Side-chain recognition between a nanobody and the quinol monooxygenase YgiN

Target, YgiN from Rhizobium: MATNNNETAALAPTTYFIKFKVKPGKNADFEKAIGEVMDGVREKETGNVYCDLLRFPEDHQTYAIVERFKDVEASAIHAEGEHIETFKAAILKNDLLDGPPEVQDLAFIRSK

Starting nanobody: EVQLVESGGGLVQAGGSLRLSCVASGITRPSLQMAWYRQPPGNERDWVATIARSLITYADSVKGRFTVSRDNAKNTLYLQMNSLEPEDTATYYCWDHNTDIWGQGTLVTVSS

The site on the target combines strand residues such as Y16, F20 and E102 to D105, a helical stretch from S75 to L92, and a loop containing G99, P100 and P101. Both chains are numbered sequentially, without an antibody numbering scheme. All structures and changes in binding described here come from computation, and none has been checked by measurement. The starting nanobody, which cannot be placed reliably on the target, is the first running best.

T50Y, in the binder's CDR2, is predicted to weaken binding. The swap replaces a small hydroxyl-bearing side chain with a large aromatic one. Neither version settles into a dependable pose, so no contact explains the difference.

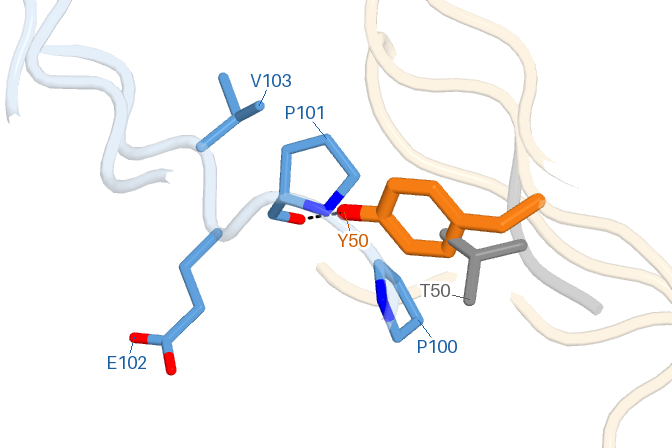
T50Y near target P100 to V103, with the old side chain in gray, the new one in orange and target residues in blue. Dashes in these pictures mark polar contacts in a single prediction; only those that persist from model to model count as bonds in the text.

With L55V, also in CDR2, the modelled interface deteriorates. Valine keeps the hydrophobic character but is one carbon shorter. Reduced reach is a possible cause, although the binder's position remains uncertain.

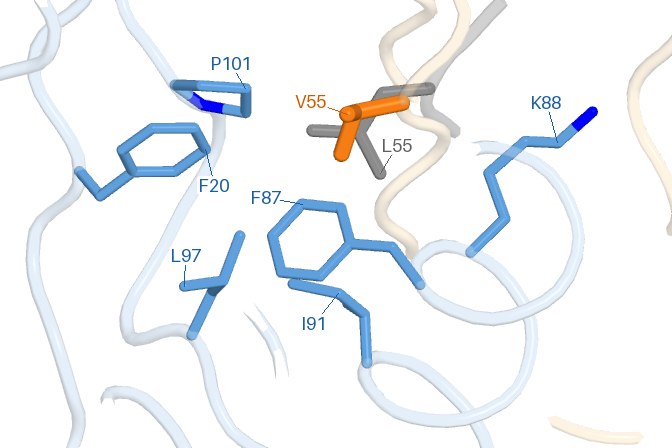
L55V with target F20, F87, I91 and P101.

R29Q, in CDR1, is expected to reduce affinity. Glutamine can still form hydrogen bonds but lacks arginine's positive charge. Without a trustworthy pose, the loss cannot be traced to a partner on the target.

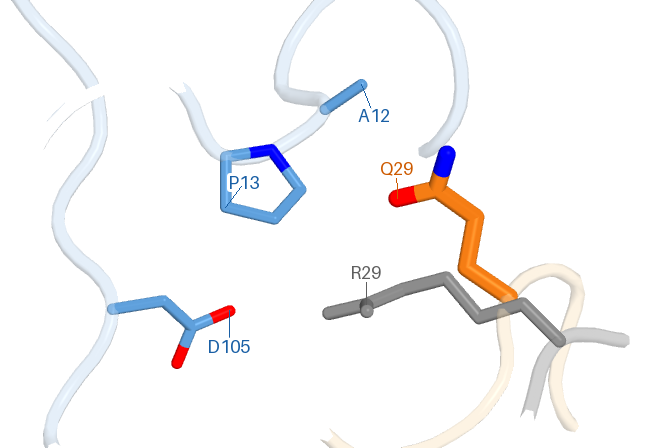
R29Q with target A12, P13 and D105.

The mutant L55Q is predicted to weaken binding. It puts a polar amide in place of a hydrocarbon, which would be costly if the position were buried, but the placement is too doubtful to show this.

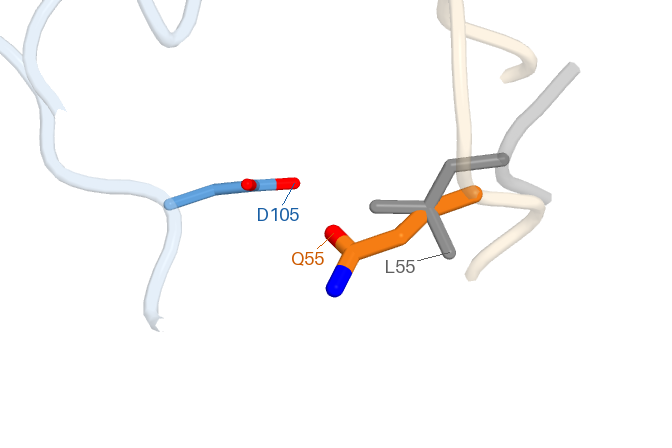
L55Q near target D105, with the old binder laid onto the new pose.

With L55I, the modelled interface improves. A credible pose emerges, in which binder I55 rests against target F20 and F87, aromatic rings that suit a nonpolar partner. Isoleucine matches leucine in size and valine in branching next to the backbone, so the fit probably depends on both length and shape. This mutant becomes the running best.

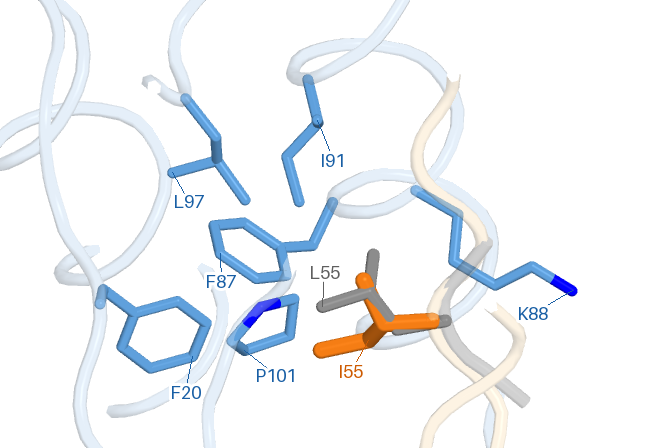
L55I with target F20, F87, I91 and P101.

L32P/T50S, spanning CDR1 and CDR2, leaves predicted binding about the same. Binder L32 lies against target Y16, V103, Q104 and D105, whereas proline reaches only D105. Serine at 50 preserves the contact with target P100, while binder T57 loses P101. The contacts do not explain why these losses cost so little, and the swaps are not kept.

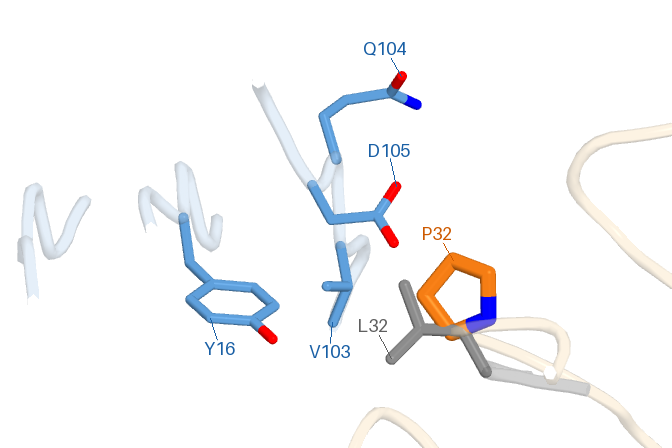
L32P with target Y16, V103, Q104 and D105.

T50V makes no appreciable difference to expected affinity. Valine has nearly the shape of threonine and meets target P100 in the same way, suggesting that the hydroxyl is dispensable. Elsewhere, binder S54 loses its hydrogen bond to the backbone of target A79. The running best retains threonine.

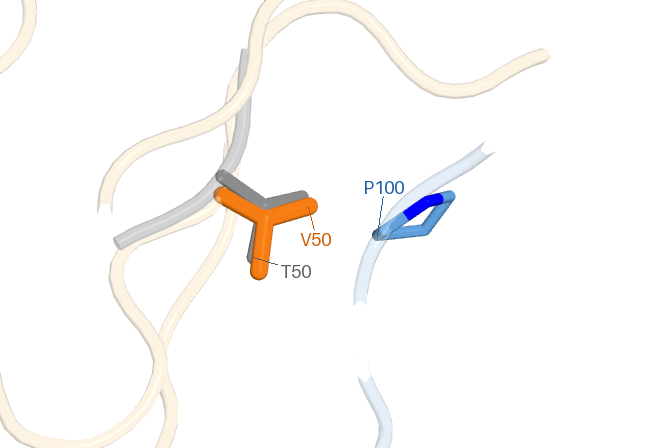
T50V beside target P100.

The modelled interface deteriorates with T50I/T57V. In the running best, these CDR2 threonines sit against target P100 and P101 respectively, but the mutant has no reliable pose. Extra bulk at 50 may crowd the proline loop, or the hydroxyl at 57 may matter. The paired swaps leave this open.

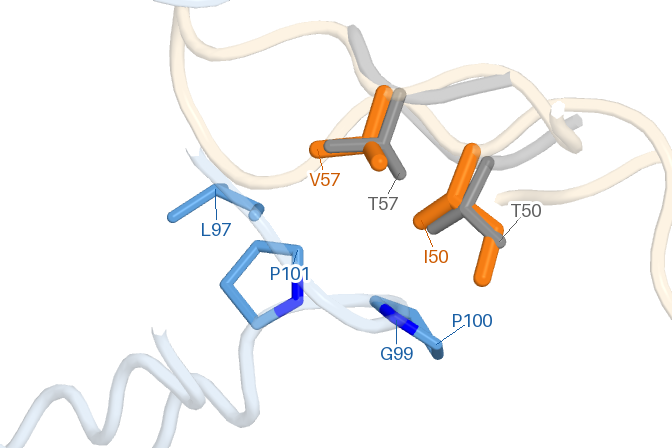
T57V and T50I with target L97, G99, P100 and P101.

L32N/I55R is predicted to weaken binding sharply. Both hydrophobic side chains become polar, and the pose that held L32 by target Y16 and V103 and I55 by F20 and F87 becomes uncertain. Burying arginine's charge in a nonpolar patch is a plausible penalty, though the asparagine may contribute.

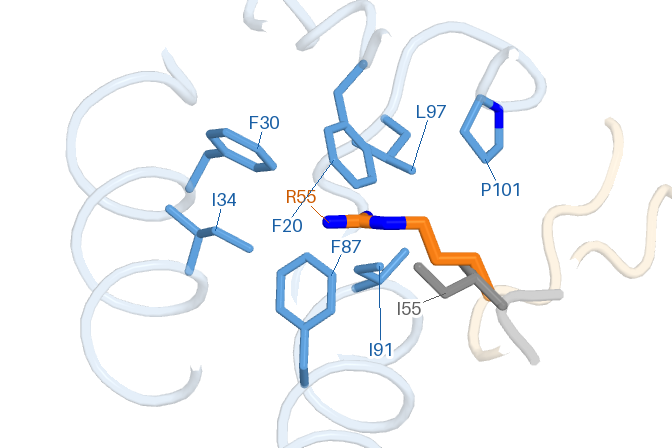
I55R, laid onto the earlier pose, with target F20, F87, I91 and P101.

A large reduction in affinity is expected for L32Y/R53V, which has no convincing placement. In the running best, R53 of CDR2 lies against target Y16, forms a salt bridge with E67, and hydrogen-bonds to S75, including its backbone. Valine can supply none of these polar interactions. That loss is a likely cause, but the bulkier tyrosine at 32 could also interfere.

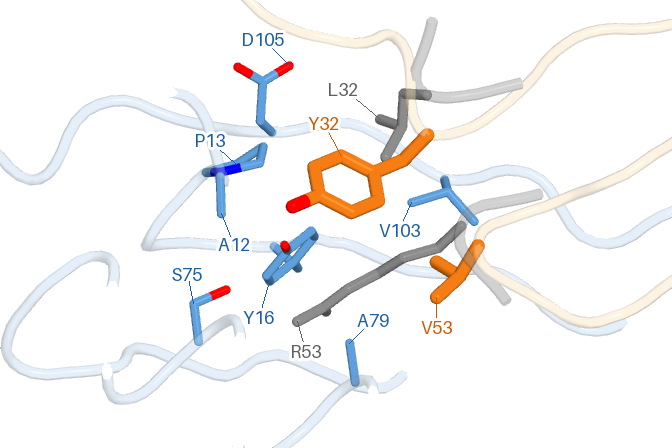
L32Y and R53V with target Y16, S75, A79, V103 and D105.

With L32R/T57G, the modelled interface neither improves nor deteriorates appreciably. Arginine at 32 gives up target Y16, V103 and Q104 but adds a salt bridge to D105, and glycine at 57 lets go of P101. Binder R53 and I55 pick up target A79 and P101, while T50 loses P100 and S54 loses its hydrogen bonds to A79 and K88. Gains and losses appear to cancel, and the running best stands.

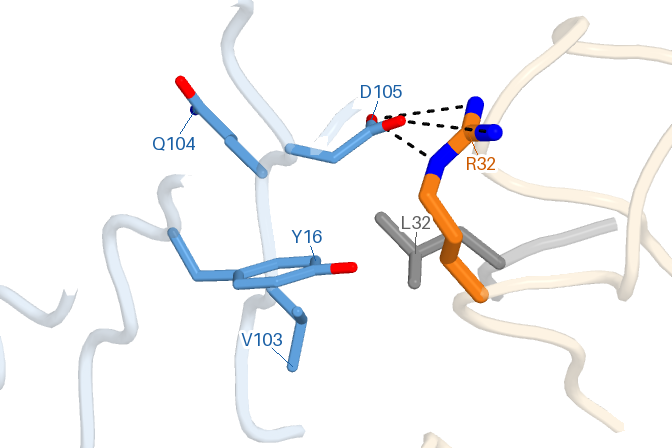
L32R with target Y16, V103, Q104 and D105.

R29K/T57K is expected to reduce affinity greatly, and its pose is unreliable. Binder R29 only grazes target A12 and P13, and lysine conserves its charge. The more drastic swap is at 57, where a long, charged chain replaces the compact contact with target P101, although this mutant alone cannot apportion the loss.

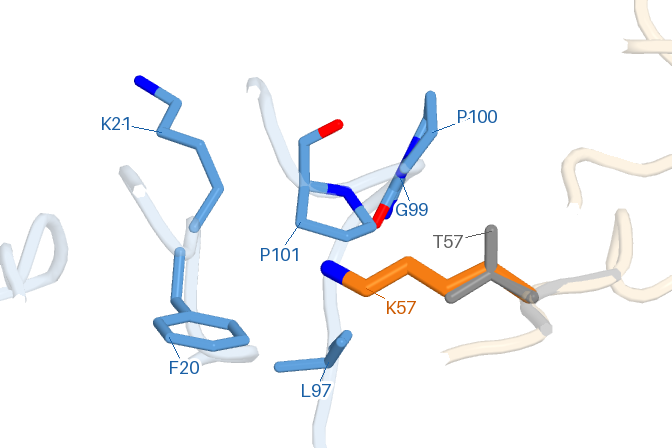
T57K, laid onto the earlier pose, with target F20, K21, P100 and P101.

Q33Y, in CDR1, is predicted to weaken binding severely. The glutamine hydrogen-bonds to the backbone of target P101, and with tyrosine the binder no longer docks convincingly. A rigid ring probably cannot put its hydroxyl where the flexible side chain places its amide.

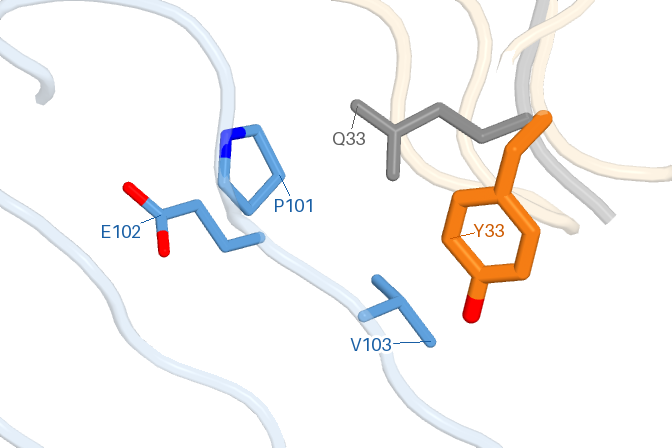
Q33Y, laid onto the earlier pose, with target P101, E102 and V103.

The modelled interface deteriorates markedly with I55Y. Target F20 and F87 might seem natural partners for another ring, yet the pose seen with isoleucine becomes doubtful. Tyrosine is likely too large or too polar for this spot, consistent with a narrow preference for isoleucine's shape.

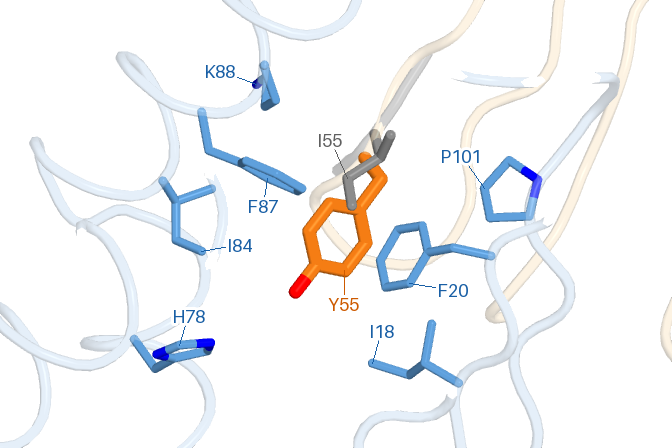
I55Y with target I18, F20, H78 and F87.

S54T/N98Q, in CDR2 and CDR3, is expected to enhance affinity. Threonine at 54 keeps the backbone hydrogen bond to target K88 and trades the hydrogen bond to A79 for a packing contact, as suits its added methyl group. Glutamine at 98 just brushes target D105, where asparagine had no stable partner. Binder A52 gains target P101, and I55 gains I91 and P101. Meanwhile binder W47 loses G99, T57 loses P101, and D60 loses its salt bridge to K23. Neither swap can be credited alone, and both pass into the running best.

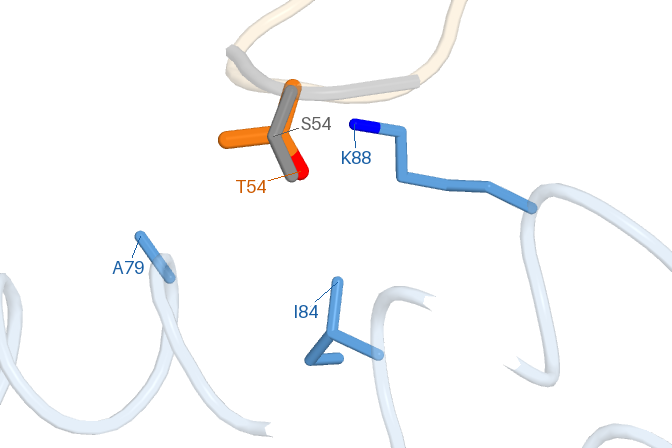
S54T with target A79, I84 and K88.

I56E/H97R is predicted to strengthen binding greatly. In CDR2, I56 makes only glancing contact with target L92, whereas glutamate forms a salt bridge with K88. In CDR3, H97 has no lasting contact, whereas arginine lies along target E102, pairs with its charge and hydrogen-bonds to the backbone of V103. Binder K63 also gains target L92, while A52 eases away from P101 and I55 from I91. The benefit plausibly comes from giving two underused positions oppositely charged partners, though their shares are unknown. This mutant is the new running best.

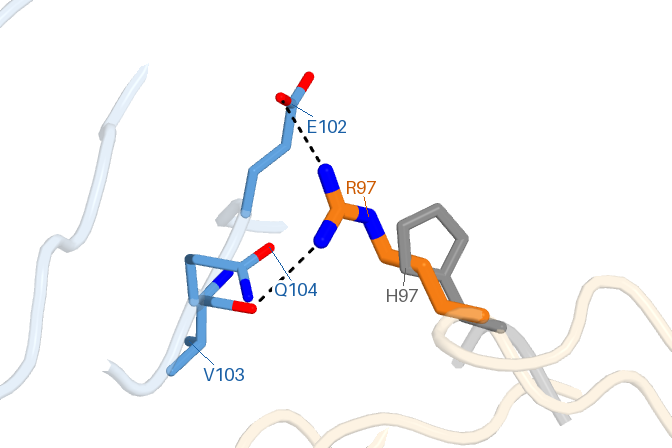
H97R with target E102, V103 and Q104.

With A52S/T57K, both in CDR2, the modelled interface deteriorates sharply and the placement becomes uncertain. In the running best, A52 sits at the fringe of target P101 and V103, and T57 now rests on both P100 and P101. Each swap adds polarity beside this nonpolar surface.

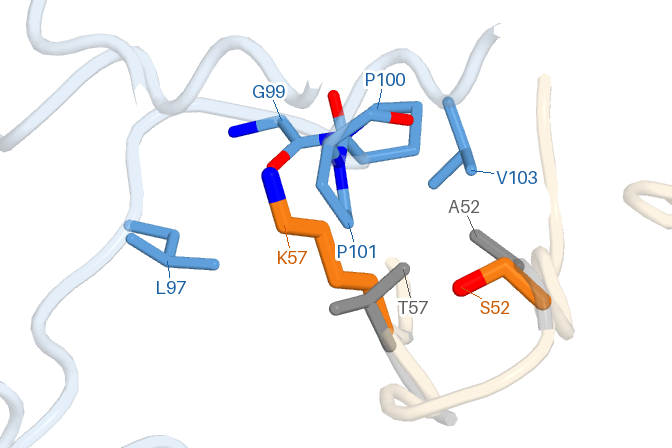
T57K and A52S, laid onto the earlier pose, with target P100, P101 and V103.

T57K by itself is also predicted to weaken binding greatly, again without a dependable pose. Lysine is thus sufficient for a large loss and may account for both double mutants that contain it. Since glycine was tolerated alongside L32R, the likelier problem is length or charge beside target P100 and P101, rather than the absence of threonine.

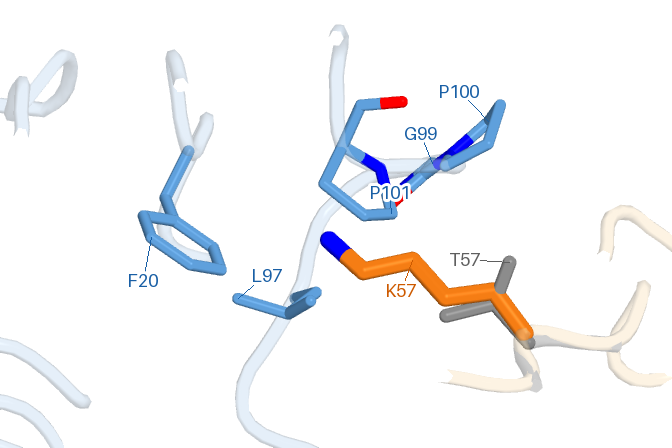
T57K, laid onto the earlier pose, with target L97, G99, P100 and P101.

R29D/I55F is expected to reduce affinity substantially, and the binder cannot be positioned with confidence. In the running best, R29 now forms a salt bridge with target D105, which aspartate would probably repel. Phenylalanine at 55 may crowd target F20 and F87, as inferred for tyrosine. Either swap could be responsible.

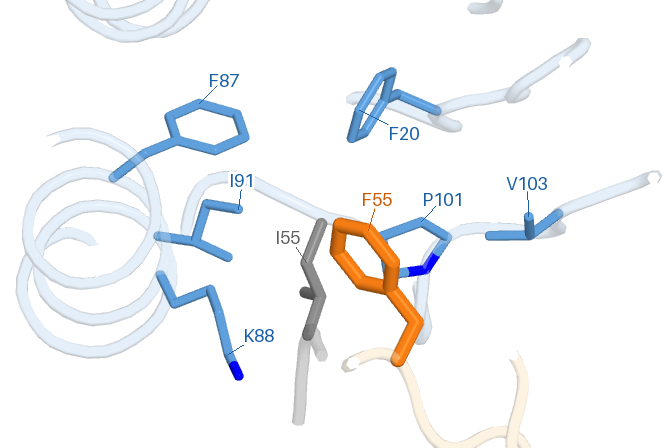
I55F with target F20, F87, I91 and P101.

The best design overall carries S54T/L55I/I56E/H97R/N98Q. It is predicted to bind far more strongly than the starting nanobody, with moderate confidence in the modelled interface.

Final nanobody: EVQLVESGGGLVQAGGSLRLSCVASGITRPSLQMAWYRQPPGNERDWVATIARTIETYADSVKGRFTVSRDNAKNTLYLQMNSLEPEDTATYYCWDRQTDIWGQGTLVTVSS

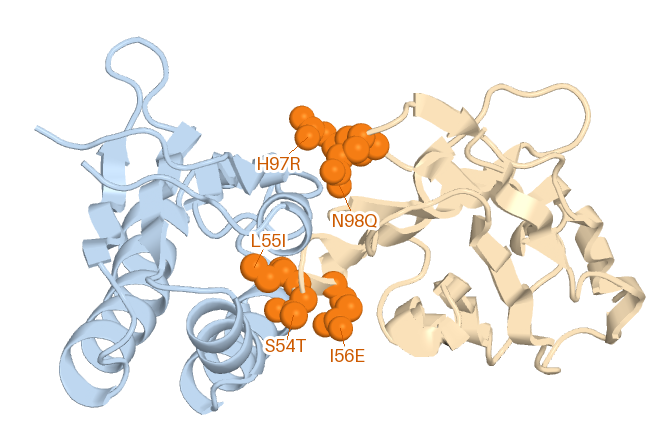
The final complex, with the target in pale blue, the binder in pale orange and side chains that differ from the start as orange spheres.

The predictions favor a closely fitted nonpolar center surrounded by complementary charges. At binder position 55, target F20 and F87 prefer isoleucine over leucine, valine, glutamine or tyrosine. The target's proline loop is best met by compact residues at 50 and 57, supported by framework W47. Threonine at 54 fits against target A79, and glutamine at 33 supplies hydrogen bonds to the backbone of P101 and V103. Position 32 appears more permissive, with leucine making the broadest contact of those seen.

Around this center, the favored design pairs binder R53 with target E67, E56 with K88, R97 with E102 and R29 with D105. Framework D60 and K63 bridge to target K23 and D95 respectively, though each also lies near a like charge. Most of these pairings are not tested by single swaps. The clearest things to avoid, according to the predictions, are tyrosine at 33, 50 or 55, lysine at 57, and a shorter or polar side chain at 55.